The target is the FdxN element excision controlling factor protein from an unclassified Limnothrix.

Target sequence: MEKLATYRQYVKEVLNDFCEFRRNASIRPEARAIAVNPIFDEANDRYAVVIDGWTTKRRDYGLIMHIDIKSSSPEDAKIWVQYNGTEVEIVQQLLDLGVPKEDLVLGYHHPSIRSFTEFALG

Starting minibinder sequence: MVREFELRYGDAIFYYVVDDDDPEAKVYDSNDRFVMIIDRGRVYDAELRREGDYHVIDFYLERNGRRYLLSVFLDGNRIVDQKYRELR

Structure prediction before any mutation:
Amino acid sequence: MEKLATYRQYVKEVLNDFCEFRRNASIRPEARAIAVNPIFDEANDRYAVVIDGWTTKRRDYGLIMHIDIKSSSPEDAKIWVQYNGTEVEIVQQLLDLGVPKEDLVLGYHHPSIRSFTEFALG
Amino acid sequence: MVREFELRYGDAIFYYVVDDDDPEAKVYDSNDRFVMIIDRGRVYDAELRREGDYHVIDFYLERNGRRYLLSVFLDGNRIVDQKYRELR
């Protein structure tokens, strides 16, 4: 399987695992009323999770995960972790699936500080 | 039981809401806008501090009998970095 196809599978797996865990974990009706929506633009390799709901007093709405895959070819792809509004260690999950650090970009870091990590510059 | 806590440092205010019946916490800014969810851990303490140009919330979590520190770096209500480690 080409690298790009493998990374698409990994990214969808990580994001869908979060959504499935969220949907199955709550014992309270109002927590189950909060939708966890994967929004996958697979043609452009943009993958996101949005929550959408209400508590009694507040709007629980927002982008909580965002990952892009950027590639010049099927064999030259990098995974950009753009946002994580949860405690879930999605970078570590991708590492555990076998994504090497040189193919992972911490997109939530300013470009000037990426050179101080072992992760890809871009 | 749902409990709400205020975090204050100078003029910055955040709220976090915990649920005794479901191991989740939700974080909101001073305008009640959603900031983040902690879905897999019970928050037993939190502190707000400033580090450089960012506000940082340190969440103390318990999960499966182990304790963790989650440090969430914020520019306004946007998360710009997170650091997560087990406490001993």

Nothing here comes from a binding experiment, and every structure and effect is a prediction.

The first mutant combines E4M, Y15K and R40F, and the predicted effect is strongly negative. In the starting design, our first incumbent, binder Glu4 forms a salt bridge with target Arg58, which binder Tyr15 only grazes. The binder's loop residue Arg40 rests against target Phe21, Glu87 and Val88. The mutant has no reliable docked structure, so the cause is uncertain, though removing an acid and adding a lysine near Arg58 is plausibly unfavorable.

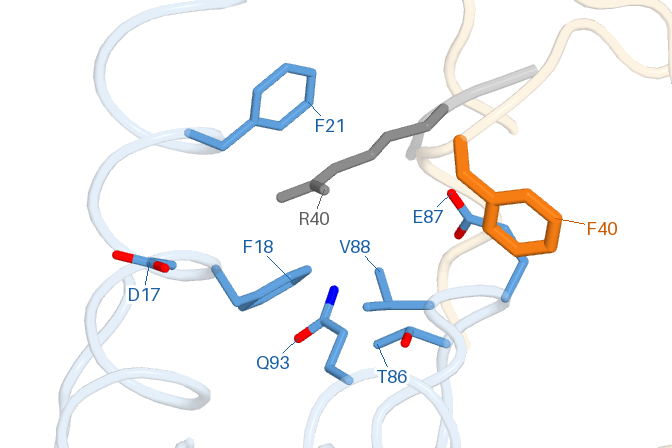
R40F is overlaid on the earlier design's pose near target Phe21, Glu87 and Val88, with the old side chain gray, the new one orange and target residues blue. Here and below, any dashes link polar atoms that lie close in one sampled model; the description keeps to bonds found in a majority of the models.

Pairing K26S with I79V has a negative predicted effect. Binder Lys26 packs against target Asp60 and pairs with its charge, whereas serine hydrogen-bonds to target Arg32 instead. The smaller valine at binder position 79 keeps the backbone hydrogen bond and packing with target Tyr83 but no longer reaches Gly85. The lost salt bridge may be the main cost.

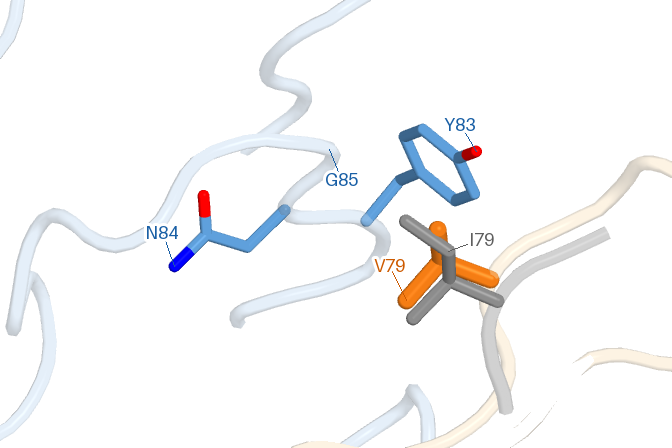
I79V is shown with target Tyr83, Asn84 and Gly85.

For D21V with Y28Q, the predicted effect is sharply negative. Binder Asp21 only skims target Ile27 and Arg28, but binder Tyr28 lies against target Arg58 and hydrogen-bonds to Asp60. No dependable pose emerges for the mutant. Glutamine can form hydrogen bonds but offers an arginine no aromatic face, which makes Y28Q the likelier culprit.

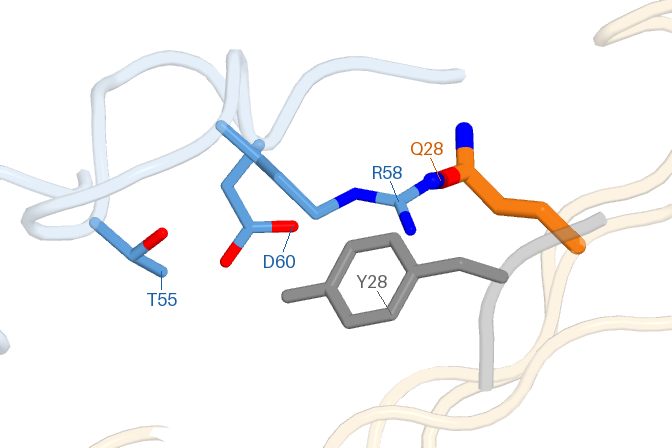
Y28Q is shown with target Thr55, Arg58 and Asp60.

The next mutant carries E4W, D21I and E24Q, and its predicted effect is negative. On the binder, Trp4 packs against target Arg58 in place of a salt bridge, Ile21 finds target Glu30, and Gln24 gives up the salt bridge to target Arg22. Binder Asp22 takes over that pairing, but binder Asp19 loses its own with target Arg28. Hydrophobic contact seems a poor trade for acids beside these arginines.

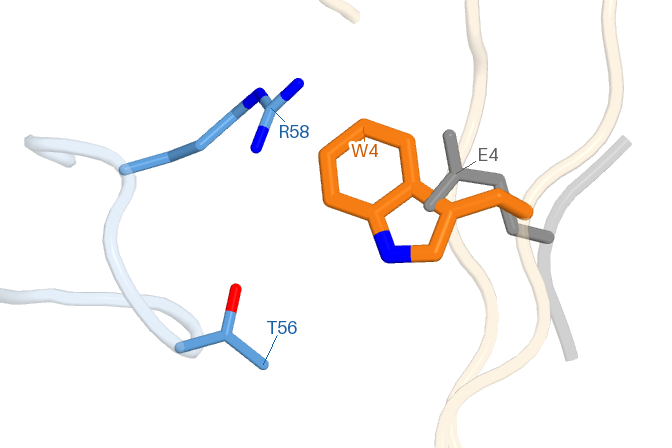
E4W is shown with target Thr56 and Arg58.

Together, Y28W, V80L and D81E give a negative predicted effect. Binder Trp28 still packs on target Arg58 and reaches Thr55, but its hydrogen bond goes to the backbone of Arg59 instead of to Asp60. Binder positions 80 and 81 behave much as before near target His109. Elsewhere some contacts appear, while packing is lost between binder Asp32 and target Arg58, and between binder Tyr84 and target Glu89. The larger ring may shift how the binder sits.

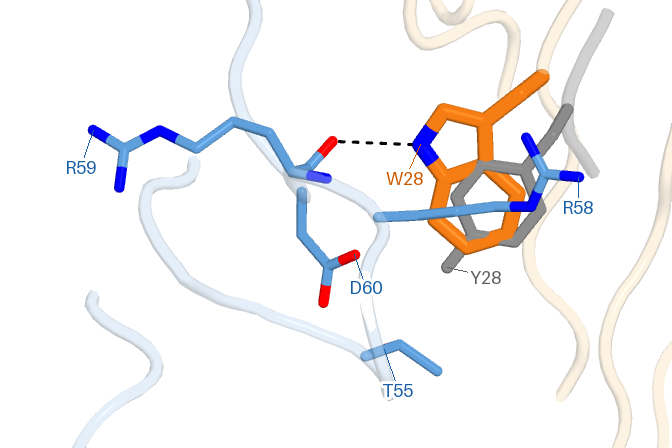
Y28W is shown with target Thr55, Arg58, Arg59 and Asp60.

With D22S and Q82L, the predicted effect is neutral, and the incumbent stays. Binder Asp22 has only a glancing contact with the target to lose. Binder Gln82 hydrogen-bonds to the backbone of target Asn84 and Thr86, while leucine simply packs against Asn84. Nonpolar contact may roughly make up for those bonds.

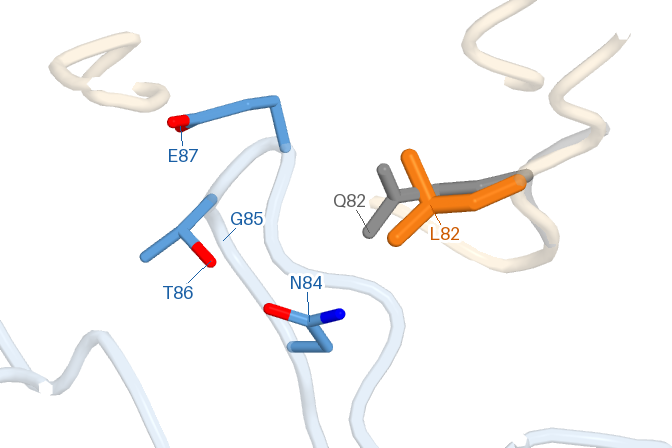
Q82L is shown with target Asn84, Gly85, Thr86 and Glu87.

A strongly negative effect is predicted for Y28F, R40S and V80L, and the complex cannot be modelled with confidence. Phenylalanine at binder position 28 lacks the hydroxyl that bonds to target Asp60. Serine at 40 is probably too short to cover target Phe21 and Val88 as arginine does. Either could matter more than the mutation of binder Val80, which hardly meets the target.

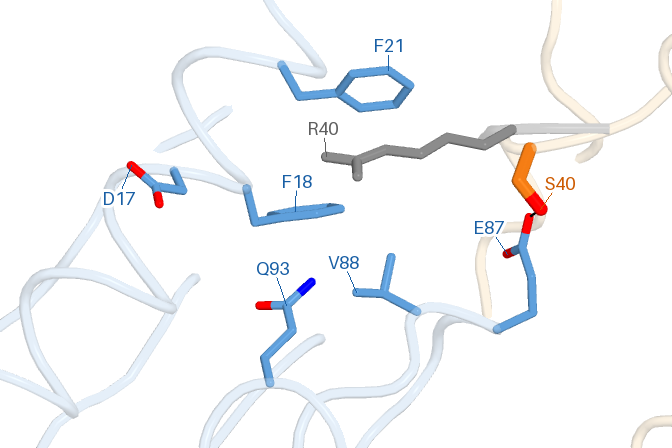
R40S is shown with target Phe21, Glu87 and Val88.

D19N, R40A and I79L come next, with a heavily negative predicted effect and no trustworthy pose. Asparagine removes the charge that pairs binder Asp19 with target Arg28, alanine removes most of binder Arg40, and leucine changes the branching beside target Tyr83. Large, small, polar and nonpolar replacements for Arg40 have all accompanied steep losses, although always alongside other mutations.

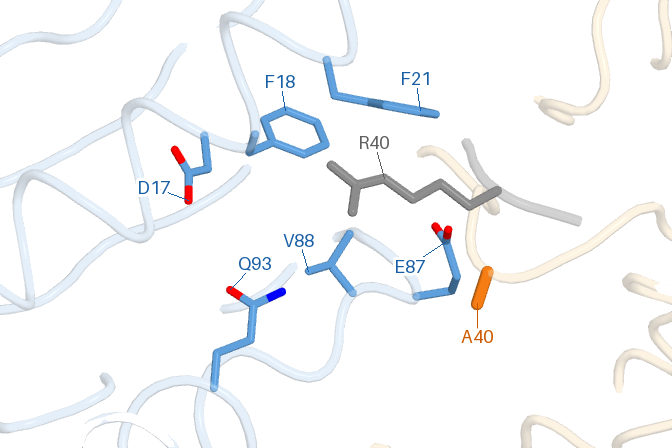
R40A is overlaid on the earlier design's pose near target Phe21, Glu87 and Val88.

When Y15T, E24Y and Y28N are combined, the predicted effect is strongly negative. Binder position 15 remains marginal, and binder Tyr24 packs on target Arg22 without balancing its charge. Binder Asn28 scarcely reaches target Arg58 and loses the bond to Asp60, while binder Lys26 ends up near the like charge of Arg58. This suggests that Tyr28 helps organize the whole charged patch.

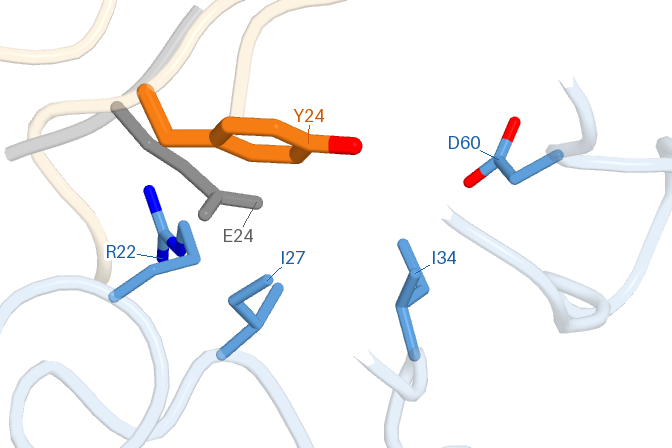
E24Y is shown with target Arg22, Ile27, Ile34 and Asp60.

The mutant with M36F, I37L and I79V has a positive predicted effect. In the binder's fourth strand, Phe36 extends the methionine's contact with target Gly85 and Thr86 to Glu87. Binder Leu37 keeps the backbone-to-backbone hydrogen bond with Gly85, adds one with Glu87, and reaches target Phe18 and Arg22. Binder Val79 still holds target Tyr83. Closer backbone pairing with the target's loop plausibly outweighs the packing lost at binder Lys26 and Ile38, though no single mutation can be credited. This mutant becomes the incumbent, and all three mutations carry forward.

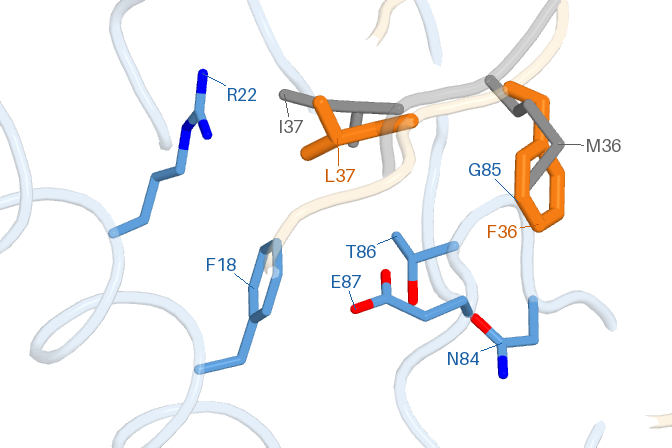
I37L and M36F are shown with target Phe18, Arg22, Gly85, Thr86 and Glu87.

Adding D19M and D39A leaves the prediction essentially unchanged, so neither is kept. Binder Met19 trades the salt bridge with target Arg28 for packing on Glu30. Binder Ala39 loses the aspartate's contacts with target Phe18, Phe21 and Arg22, but its backbone still hydrogen-bonds to Glu87. These two acids appear dispensable here, perhaps because that backbone bond matters more.

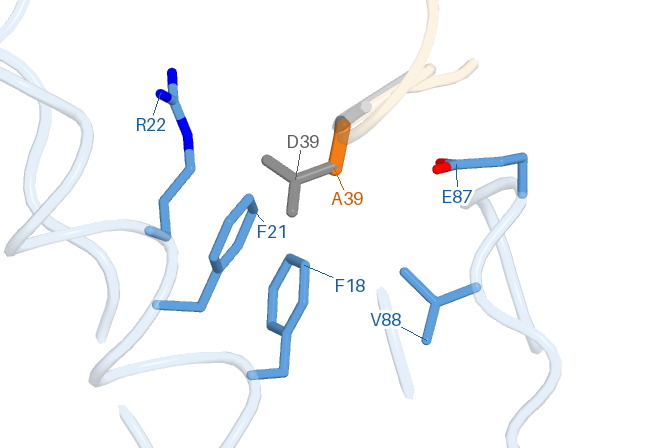
D39A is shown with target Phe18, Phe21, Arg22 and Glu87.

For E4D with F36P, the predicted effect is severely negative, and no convincing complex forms. Aspartate shortens the binder acid that now pairs with target Lys57 and Arg58. Proline removes the binder ring lying over target Gly85 to Glu87. It also lacks a backbone NH and fits strands poorly, so it could disrupt the pairing next door at binder Leu37.

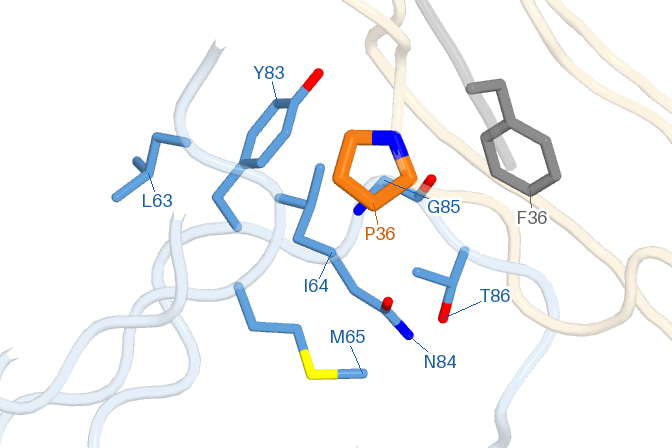
F36P is overlaid on the earlier design's pose near target Asn84, Gly85 and Thr86.

Y15W and F36E likewise have a strongly negative predicted effect, with no reliable pose. Tryptophan adds bulk at a binder position that only brushes target Arg58. Glutamate at binder position 36 puts a negative charge where phenylalanine packs against target Glu87. Repulsion and lost nonpolar surface are reasonable suspects.

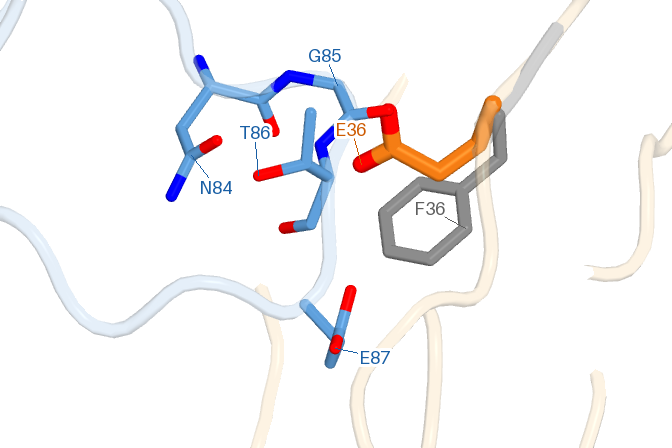
F36E is shown on the earlier design's pose with target Gly85, Thr86 and Glu87.

Combining L37H with R40Y makes the predicted effect sharply negative, and the binder's placement becomes uncertain. Histidine brings a polar ring to the spot where binder Leu37 meets target Phe18, Arg22 and Thr86. Tyrosine replaces binder Arg40, which lies on target Phe21 with its backbone bonded to Glu87. As with phenylalanine earlier, an aromatic ring may be no substitute for a long, flexible cation beside that acid.

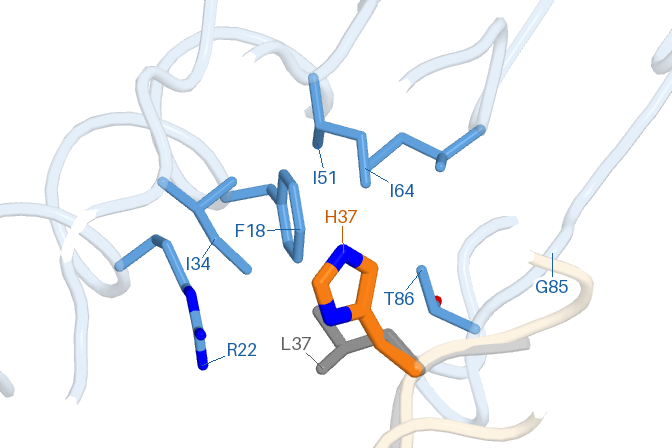
L37H is overlaid on the earlier design's pose near target Phe18, Arg22 and Thr86.

The predicted effect of F34Y, L37Q and V79Q is strongly negative. Binder Tyr34 keeps the phenylalanine's packing on target Ile51 and Ile64 and adds a hydrogen bond to the backbone of Gly85. Binder Gln37 retains its backbone pairing but loses target Phe18 and Arg22. Binder Gln79 leaves target Tyr83 to bond with the backbone of Asn84, which binder Gln82 no longer holds. The new hydrogen bonds apparently do not repay making these nonpolar positions more polar.

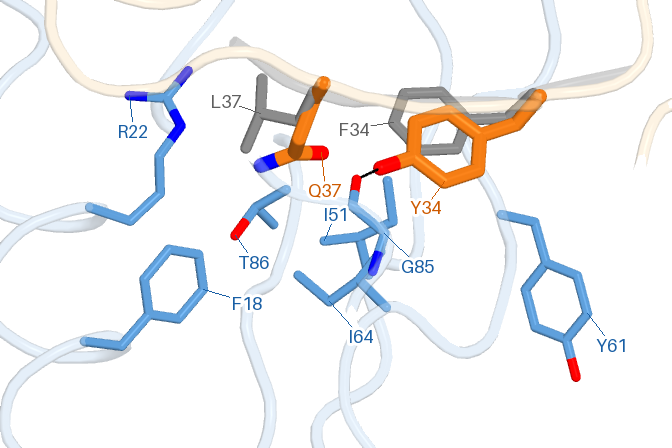
L37Q and F34Y are shown with target Phe18, Arg22, Ile51, Ile64 and Gly85.

With Y15Q, E24D and L37I, the predicted effect is negative. Binder position 15 again contributes little contact. The shorter binder Asp24 keeps the salt bridge to target Arg22 but loses Arg32. Restoring isoleucine at binder position 37 preserves the backbone bonds to target Gly85 and Glu87, so those do not require leucine, but contact with Phe18 and Arg22 disappears. Reduced reach at either position could explain the decline.

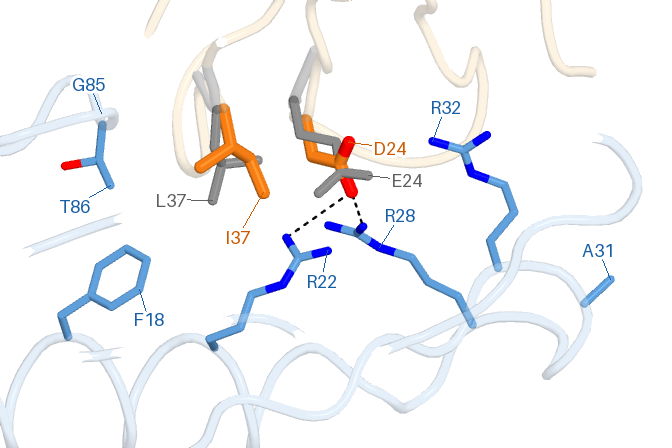
L37I and E24D are shown with target Phe18, Arg22, Arg32 and Thr86.

Y28A, L70Q and V79L bring a strongly negative predicted effect and no credible docking. Alanine strips away the binder ring that contacts target Arg58 and Asp60, and glutamine replaces the binder leucine resting on target Glu87. Leucine at binder position 79 also removes the beta branching that suits a strand. Losing Tyr28 fits the earlier pattern, but the contributions cannot be separated.

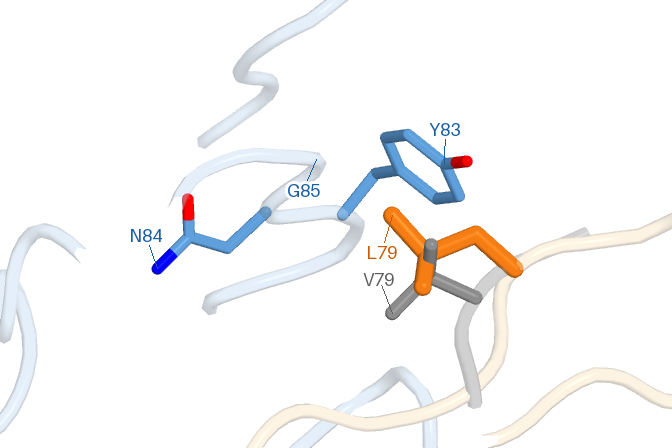
V79L is overlaid on the earlier design's pose near target Tyr83, Asn84 and Gly85.

For D39T with Y84R, the predicted effect is positive. Binder Thr39 gives up target Phe21 and the salt bridge with Arg22, but keeps Phe18 and the backbone bond to Glu87, and adds a side-chain hydrogen bond to that glutamate. Binder Arg84 packs on target Glu89 as tyrosine did and also bonds to the backbone of Glu87. Removing an acid and adding a base probably suits this acidic stretch, even though binder Leu37 loses touch with target Phe18 and Arg22. Both mutations are kept in the new incumbent.

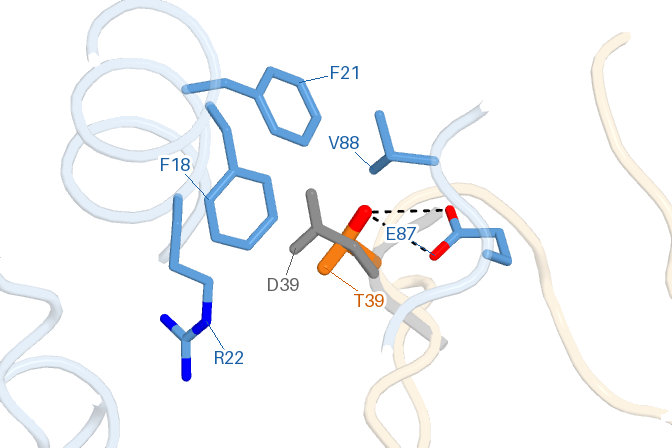
D39T is shown with target Phe18, Phe21, Arg22 and Glu87.

D22A and S30Q have no appreciable predicted effect, and the incumbent stands. Binder Asp22 only grazes target Ser26 and Ala31, and alanine makes no lasting contact. Neither serine nor glutamine at binder position 30 engages the target steadily, so these loop mutations have little to alter.

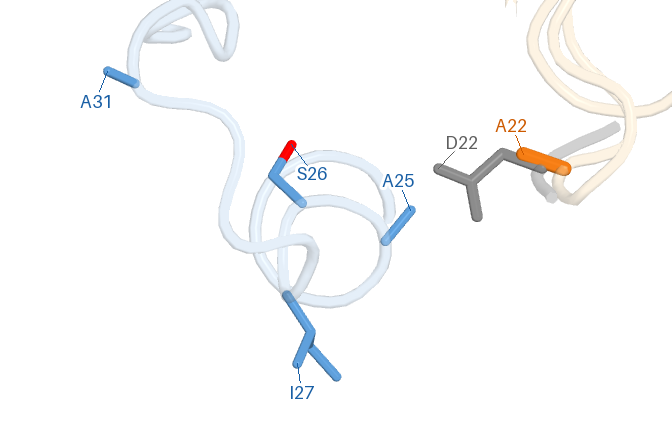
D22A is shown with target Ala25, Ser26, Ile27 and Ala31.

The best design overall carries M36F, I37L, D39T, I79V and Y84R. It has a confidently modelled interface and is predicted to be far better than the start.

Final sequence: MVREFELRYGDAIFYYVVDDDDPEAKVYDSNDRFVFLITRGRVYDAELRREGDYHVIDFYLERNGRRYLLSVFLDGNRVVDQKRRELR

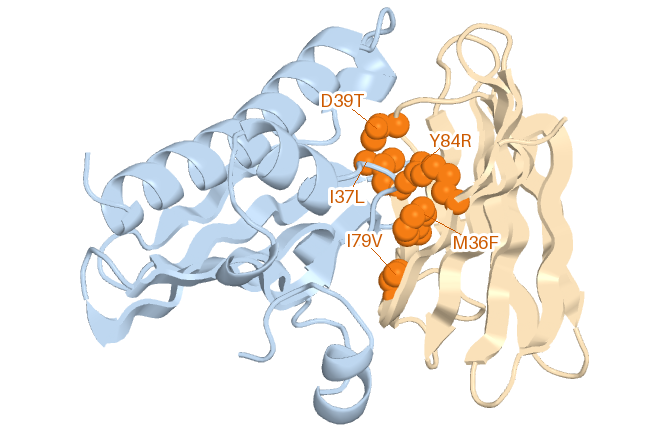
The final complex is shown with the target pale blue, the binder pale orange and the side chains that differ from the start as orange spheres.

The predictions favor a binder that closely follows the target from Tyr83 to Glu89. Binder position 37 pairs its backbone with target Gly85 and Glu87 and does best as leucine, beside a large nonpolar residue such as Phe36. Binder Thr39 and Arg84 supply hydrogen bonds around target Glu87, and binder Arg40 covers target Phe21. A beta-branched hydrophobic residue at binder position 79 suits target Tyr83, while binder Phe34 covers target Ile51 and Ile64.

On the target's charged patch, the predictions favor binder Tyr28, with a ring for target Arg58 and a hydroxyl for Asp60. Binder Lys26 also pairs with Asp60, binder Glu4 and Asp32 pair with Arg58, and binder Glu24 pairs with target Arg22. Binder positions 19, 22, 30 and 82 look more tolerant.

The changes to avoid are replacing binder Tyr28 or Arg40, putting proline or an acid at position 36, making positions 37 or 79 polar, and shortening or neutralizing Glu4 or Glu24. Because every mutant combines several mutations, these preferences are inferred from patterns and remain unproven for any single residue.